The target is a BolA family transcriptional regulator from Zetaproteobacteria. Its site is a helical stretch running through a loop into a strand, flanked by a second loop and the N-terminal helix.

Target sequence: MEAELVRRRILGVYGDAKVFIEGEGCSLEVRIISDGFTNMPVLNRQKSIMKLFETELASGALHALSIKARTPAEANASVSGLVQLDM

Starting antibody Fv: VH: QVQLVQSGAEVKETGESLNISCKVSGNSFTVDIISWVRQMPGNGLEWMGRILLFLDSTNYRPSFQGHVTISADKSTSTAYLQWRSLKASDTAMYYCARKAVSLSRPRDSPGSLDIWGQGTMVTVSS VL: EIVMTQSPLTLPVTPGAPASISCRSSQSVVASNGITLLDWYLQKPGQSPQLLIYLASNRASGVPDRFSGSGSGTDFTLKISRVEAEDVGVYYCMQSTGNDDFGQGTRLEIK

A model of the two together, with the target as the first chain:
Amino acid sequence: MEAELVRRRILGVYGDAKVFIEGEGCSLEVRIISDGFTNMPVLNRQKSIMKLFETELASGALHALSIKARTPAEANASVSGLVQLDM
Amino acid sequence: QVQLVQSGAEVKETGESLNISCKVSGNSFTVDIISWVRQMPGNGLEWMGRILLFLDSTNYRPSFQGHVTISADKSTSTAYLQWRSLKASDTAMYYCARKAVSLSRPRDSPGSLDIWGQGTMVTVSS
Amino acid sequence: EIVMTQSPLTLPVTPGAPASISCRSSQSVVASNGITLLDWYLQKPGQSPQLLIYLASNRASGVPDRFSGSGSGTDFTLKISRVEAEDVGVYYCMQSTGNDDFGQGTRLEIK
Repeated sequence: MEAELVRRRILGVYGDAKVFIEGEGCSLEVRIISDGFTNMPVLNRQKSIMKLFETELASGALHALSIKARTPAEANASVSGLVQLDM
Repeated sequence: QVQLVQSGAEVKETGESLNISCKVSGNSFTVDIISWVRQMPGNGLEWMGRILLFLDSTNYRPSFQGHVTISADKSTSTAYLQWRSLKASDTAMYYCARKAVSLSRPRDSPGSLDIWGQGTMVTVSS
Repeated sequence: EIVMTQSPLTLPVTPGAPASISCRSSQSVVASNGITLLDWYLQKPGQSPQLLIYLASNRASGVPDRFSGSGSGTDFTLKISRVEAEDVGVYYCMQSTGNDDFGQGTRLEIK
């Protein structure tokens, strides 16, 4: 999938999102940071993103899709704590 | 190893209801796409529809929409093909087949119908 | 909705000889990401179908290297470099860009 298309679909639902895309062809990793995930269980976050690619998942055009969906607070927690020493 | 095990052969009369099953043994059912494929006697393969279990979404070939229902029970890892009222023309072999979506990398499946059930023969007498 | 036309419908082959099966689609089976959504299946007598070739040219696990797939866009070919008795059965191409559509099948026979 083209990265611009992936980003555009995600922004259509999560308008504030920062979207980071890796991978090629039929295998993608997508990392998303959005306030829209607040109070949303991880499973529901994944389902909401997978739904945006239902056609490609059904056809096999995408058959490996890794989703990491976090709020800004969740993303910043790893930077502000002891994990920051890893940088 | 993933296996698809289908329910046994059925002999029915026109107008009767029927529910046939496809049990997935293995760990990836909730990310699998299960398709149903019909093979009428002496004929080729015909895709009927699919269920995307993680999304609770179904797609049907238009000719089957309204005649059959595809569903699943995630707690038992079982997909179903159901008729409310059978026709003589429903006499056929029915296969289930799966397409896996990997949530990890590297990929561990071809993204195609790589595992098939053994088939369920349905005979409908008029 | 996409018509998949196979040729020939019956293919008698001498053991050890090459075989070639054509599959033509009524419209492109290439996804927007450039992936060709064309598979080949074999149904041996009395058995369920099995995946042979996926995404036009990749052999499925356990499929011998005498099987190969090629083609692009709307025109695809399955080749068997040396037919063996175990290759008898009906070969189907299938596209999956929307609905899944099978070709009508090619019955390979040993003559």

All structures and binding outcomes here are computed, not measured. Numbering is sequential along each chain. Antibody residues are labelled heavy or light, and unlabelled residues belong to the target.

In the starting design, our first baseline, CDR-H2 lies against the helical stretch, heavy S102 forms backbone hydrogen bonds with H63 and L65, and the light chain meets S59, G60 and A61.

The first mutant, heavy L52Q, replaces a leucine resting against A58. It is predicted to be strongly deleterious, and no reliable pose emerges. A polar amide is probably a poor partner for alanine's methyl group.

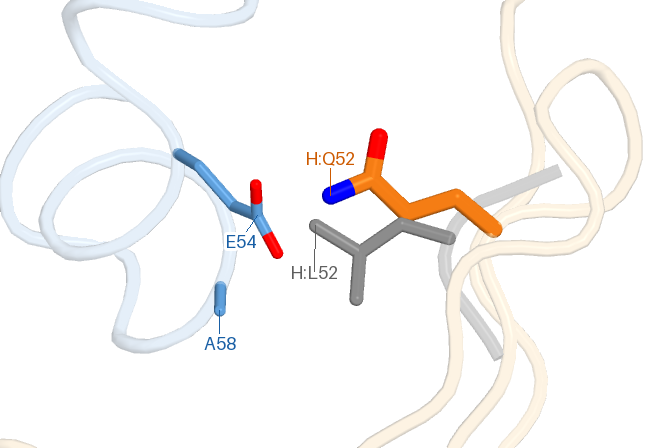
Heavy L52Q overlaid on the baseline pose near E54 and A58, with the old side chain gray, the new one orange and target residues blue. The close-ups each come from a single predicted structure, whose polar contacts are dashed; some don't hold up in repeat predictions, and the text doesn't count them.

Heavy I33K changes a residue grazing L57 and A58, while heavy S104I changes one without stable contact. The pair underperforms badly in silico, leaving the pose uncertain. Burying a charge beside L57 may be costly, though neither mutation is tested alone.

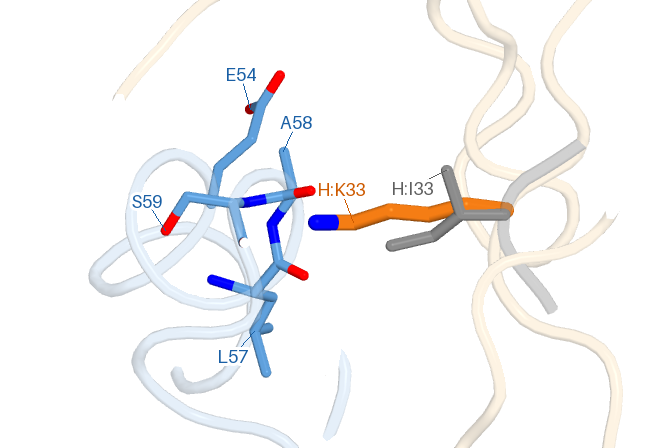
Heavy I33K overlaid on the baseline pose near E54, L57, A58 and S59.

Heavy R105I removes an arginine that brushes E29. This is predicted to be neutral and is not kept. Isoleucine settles against S66, perhaps trading one modest interaction for another.

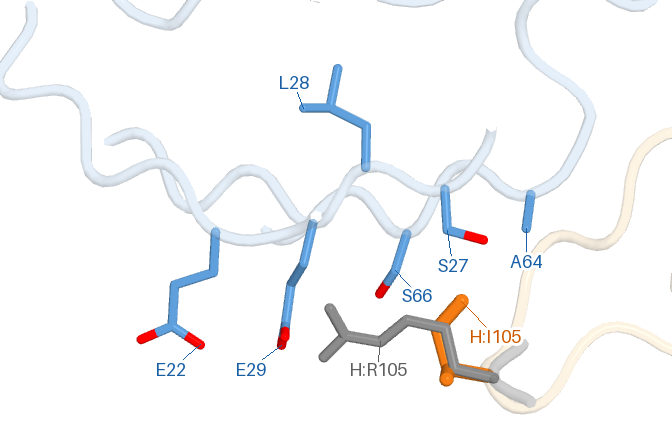
Heavy R105I with S27, E29, A64 and S66.

Heavy L52R alters the leucine on A58, and light T97V a threonine skimming S59. Together they are predicted to diminish binding sharply, and the complex cannot be placed reliably. The light mutation may contribute, but both the glutamine and arginine results fit a nonpolar preference at heavy 52.

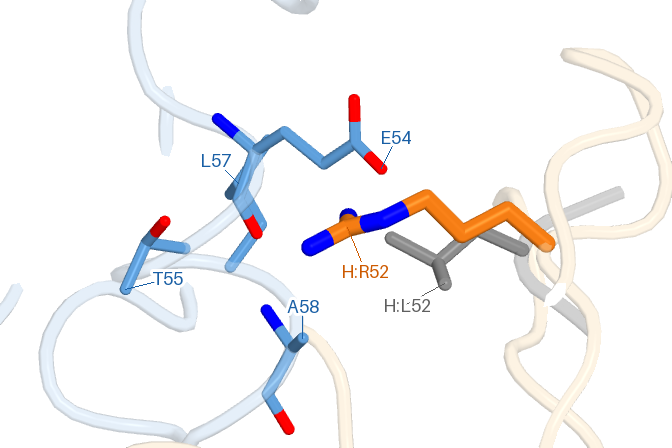
Heavy L52R overlaid on the baseline pose near E54, L57 and A58.

Next, heavy D56N, at a position with no persistent contact, accompanies light L55Y, where leucine just reaches H63. Predicted binding holds level, so the baseline stands. Tyrosine touches C26 and hydrogen-bonds to the G60 backbone, and light I35 also meets C26. Why these additions bring no gain is unclear.

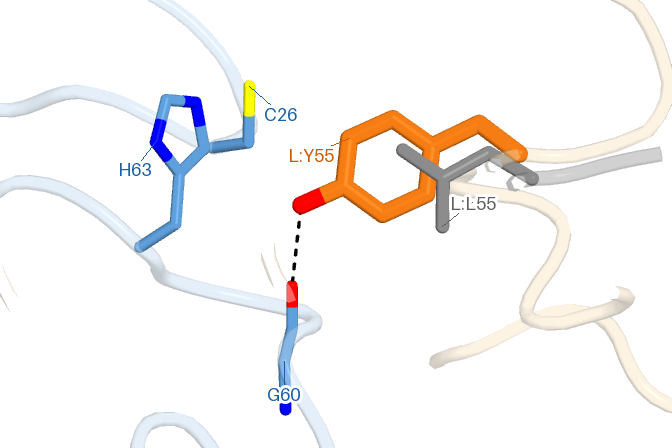
Light L55Y with C26, G60 and H63.

Heavy G111D adds a side chain where glycine lightly contacts S59, G60 and H63. It is predicted to be severely damaging, with no dependable pose. Aspartate probably crowds the loop and brings negative charge near its carbonyl oxygens.

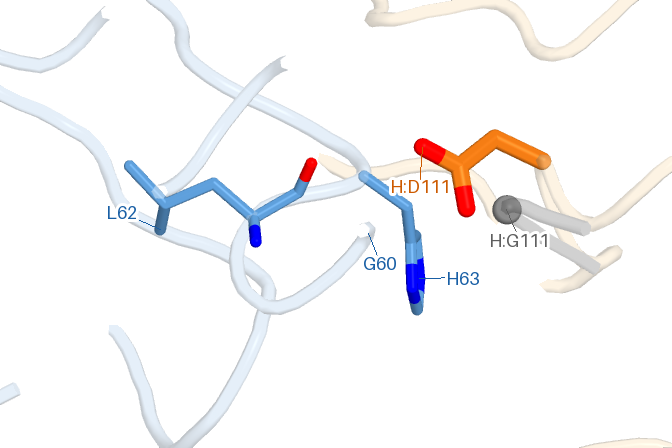
Heavy G111D with G60, L62 and H63.

Heavy K99R and heavy S112R come together. The lysine hydrogen-bonds to the backbone of A58 and S59, while the serine has no regular partner. The pair is predicted to boost binding and becomes the baseline. Heavy R99 bonds to the backbone of L57 and A58, and heavy R112 to that of S59, although light L37 loses G60. Carbonyls exposed at a helix end plausibly suit arginine's multiple donors, but the credit cannot be divided.

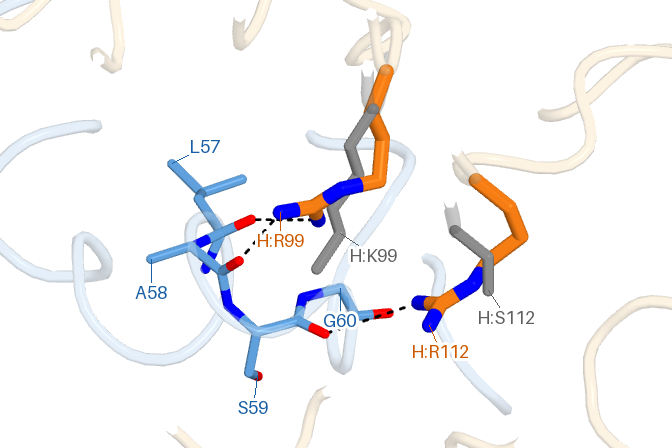
Heavy K99R and heavy S112R with L57, A58, S59 and G60.

Heavy P106S replaces a proline that currently lacks lasting contact. It is predicted to be tolerated without benefit and is dropped. Serine only skims S27 and A64, and the result suggests that proline's rigidity is dispensable here.

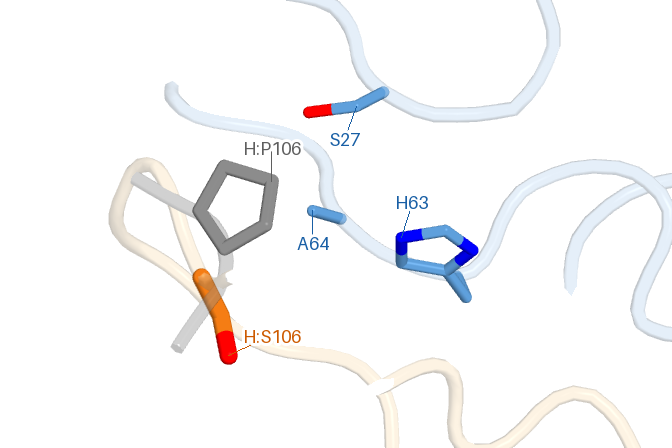
Heavy P106S with S27, H63 and A64.

Light S32I enlarges a CDR-L1 serine with no consistent target contact. This mutant outperforms the baseline in silico and replaces it. Isoleucine lies against L5 and E56, likely burying nonpolar surface beyond serine's reach. Light N33 gains a bond to the G25 backbone and packing against A61, while heavy V101 loses L57.

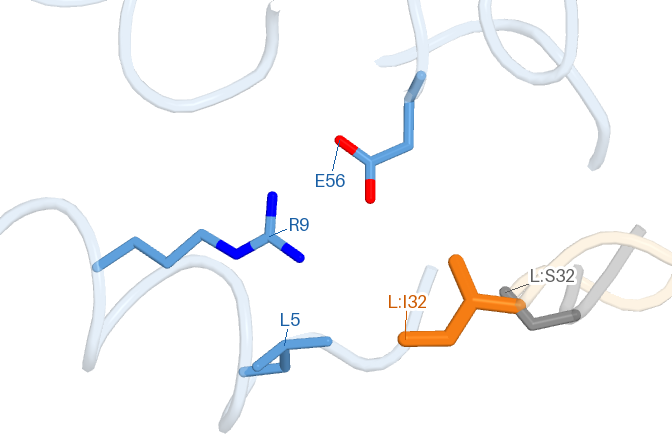
Light S32I with L5, R9 and E56.

Heavy P106E changes the proline, now resting on S27 and A64, and heavy S109D a serine grazing H63. The predicted effect is neutral, and neither is retained. Glutamate finds no stable partner, while the heavy D109 backbone bonds to H63. Packing appears elsewhere at M50, L57 and L28, possibly offsetting the lost proline contacts.

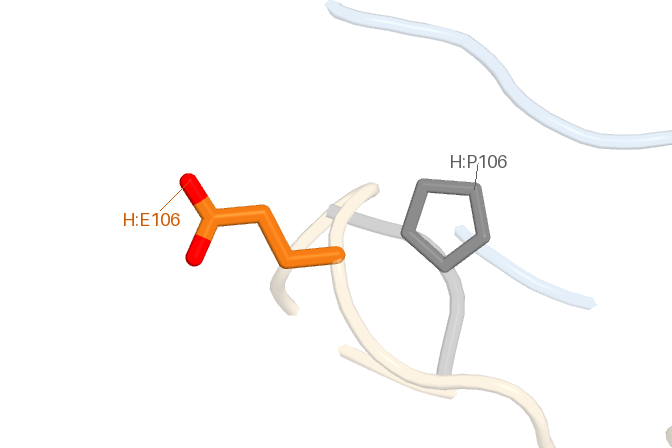
Heavy P106E, with the baseline overlaid on the mutant pose and no target residue close enough to draw.

Heavy S102Y alters the serine that pairs with H63 and L65 and touches A64, while light S96Y alters one bonded to the S59 backbone. The combination is predicted to be highly deleterious. The backbone pairing survives, but A64 packing goes, and light Y96 leans on S59 and G60 without the hydrogen bond. Heavy L52, heavy R112 and light I32 also lose contacts, suggesting that one or both rings displace their neighbours.

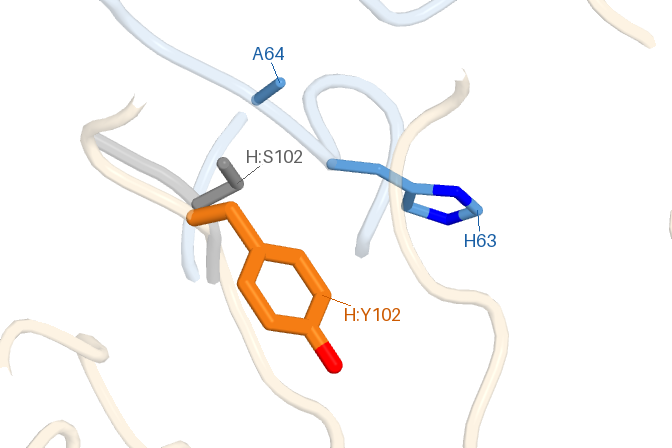
Heavy S102Y with H63 and A64.

Heavy P106E returns with light I35L and light T36S. The proline contacts S27 and A64, the isoleucine G25, and the threonine nothing consistently. Computed binding barely moves, leaving the baseline in place. Light L35 shifts to C26 and heavy V101 gains packing, perhaps balancing the hydrogen bonds lost by heavy R99 and heavy R112.

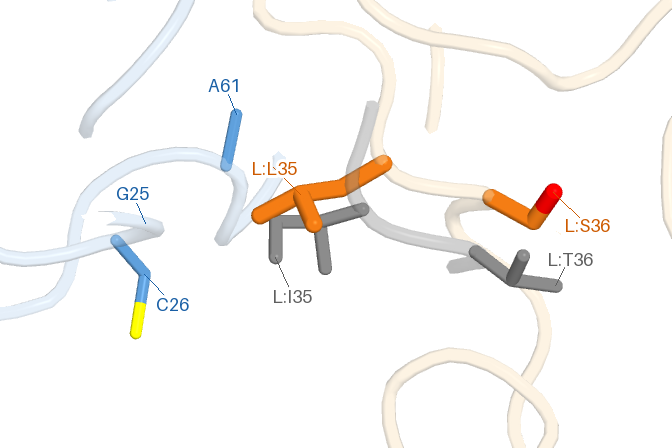
Light I35L and light T36S with G25, C26 and A61.

Heavy L113Q swaps a leucine that has no sustained target contact. It is predicted to be neutral and is set aside. Glutamine also stays unengaged, and changes elsewhere, including added packing at M50 and L57 and a lost heavy R112 bond, may cancel.

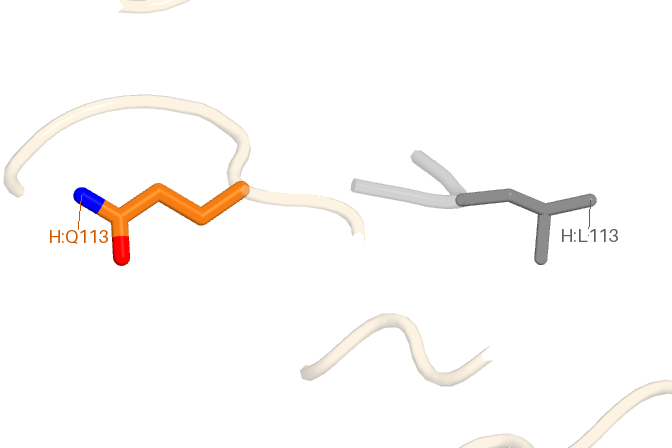
Heavy L113Q, with the baseline overlaid on the mutant pose and no target residue within drawing range.

Heavy R99L replaces the arginine that bonds to the backbone of L57 and A58 and rests on G60. Alongside it, heavy S102P changes the serine that pairs with H63 and L65 and touches A64. This mutant is predicted to diminish binding drastically, and no trustworthy pose results. Either mutation could explain it, since leucine's side chain cannot donate hydrogen bonds and proline lacks the backbone NH used in strand pairing.

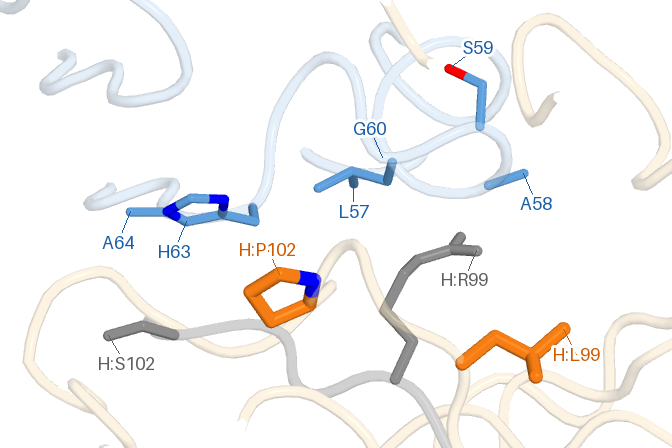
Heavy R99L and heavy S102P overlaid on the baseline pose near L57, A58, G60, H63 and A64.

Another mutant combines heavy P106E, heavy S109D and light I35L, replacing the proline on S27 and A64, the serine brushing H63 and the isoleucine on G25. It roughly matches the baseline in silico and is not adopted. Leucine again finds C26, while neither acid engages the target steadily, possibly because both face solvent.

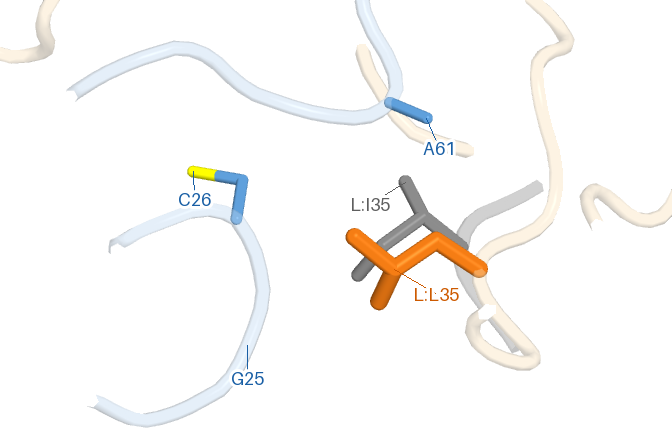
Light I35L with G25, C26 and A61.

Light I35L now joins heavy V31A and light T97P. The isoleucine sits on G25, the valine has no regular partner, and the threonine grazes S59. The trio is predicted to be advantageous and becomes the baseline. Leucine contacts C26, alanine stays unengaged, and proline still only skims S59. Neighbouring light S96 gains packing against S59, while heavy R99 loses its bond to L57. Proline might steady CDR-L3, but the contacts do not clearly explain the gain, and no single mutation can be credited.

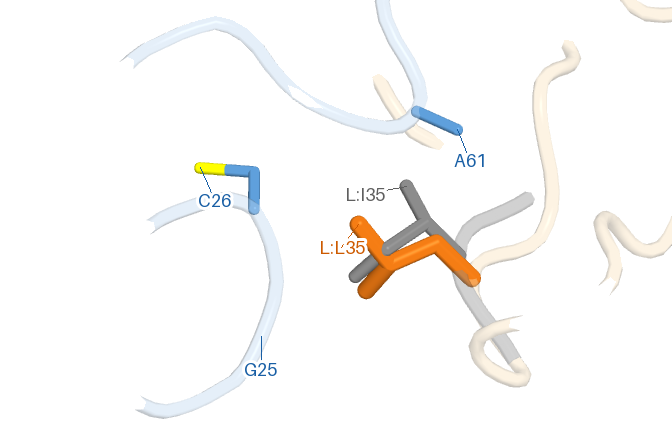
Light I35L beside G25, C26 and A61.

Heavy N59Y changes an asparagine at the fringe of E54 and A58, and light S96Q the serine lying against S59. The pair underperforms by a wide margin in silico and is discarded. Tyrosine finds no lasting contact, while glutamine stays on S59. Despite some new packing elsewhere, heavy R50 no longer rests on A58, nor light N33 on A61. Added bulk may disturb the fit, as with the earlier light S96Y mutant, although both carry a second mutation.

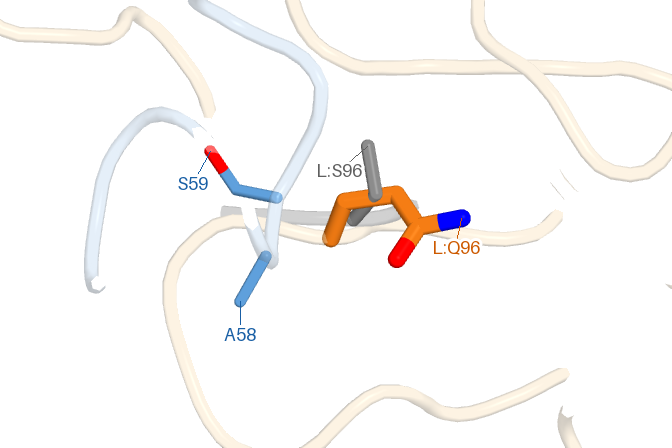
Light S96Q with A58 and S59.

The best design overall carries heavy V31A, heavy K99R and heavy S112R together with light S32I, light I35L and light T97P. It is predicted to bind far better than the starting antibody, with a confidently modelled interface.

Final antibody Fv: VH: QVQLVQSGAEVKETGESLNISCKVSGNSFTADIISWVRQMPGNGLEWMGRILLFLDSTNYRPSFQGHVTISADKSTSTAYLQWRSLKASDTAMYYCARRAVSLSRPRDSPGRLDIWGQGTMVTVSS VL: EIVMTQSPLTLPVTPGAPASISCRSSQSVVAINGLTLLDWYLQKPGQSPQLLIYLASNRASGVPDRFSGSGSGTDFTLKISRVEAEDVGVYYCMQSPGNDDFGQGTRLEIK

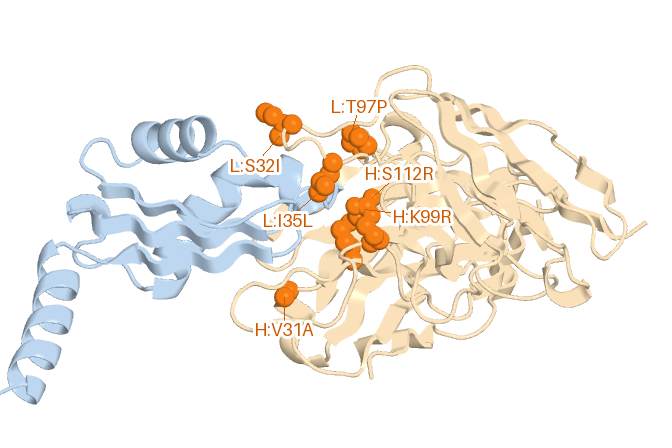
The whole final complex, with the target pale blue, the antibody pale orange and side chains that differ from the start as orange spheres.

For this target, the predictions favor an interface centred on the helix end and loop from L57 to A61. Long, positively charged donors suit the exposed backbone there, with heavy R99 and heavy R112 together bonding to A58, S59 and G60 in the final model. Beside them, a small serine at heavy 102 pairs through its backbone with H63 and L65 while fitting against A64.

Around that core, the models favor nonpolar side chains: heavy L52 on A58, heavy F54 on L57, and heavy L55 and heavy L103 on M50. Light I32 extends the interface to L5 and E56, the one predicted gain traced to a single mutation, while light L35 covers C26. Polar contacts complete the rim, with heavy D56 meeting K47, heavy S57 meeting E54, and light N33 bonding to the backbone of G25 and A61.

The predictions argue against polar or charged residues at heavy 52 and against aspartate in place of heavy G111. With less certainty, because the mutations come in pairs, they also discourage lysine at heavy 33, loss of the donor at heavy 99, proline or tyrosine at heavy 102, and extra bulk at light 96 or heavy 59. Heavy 105, 106, 109 and 113 appear to tolerate the substitutions tried, without predicted benefit.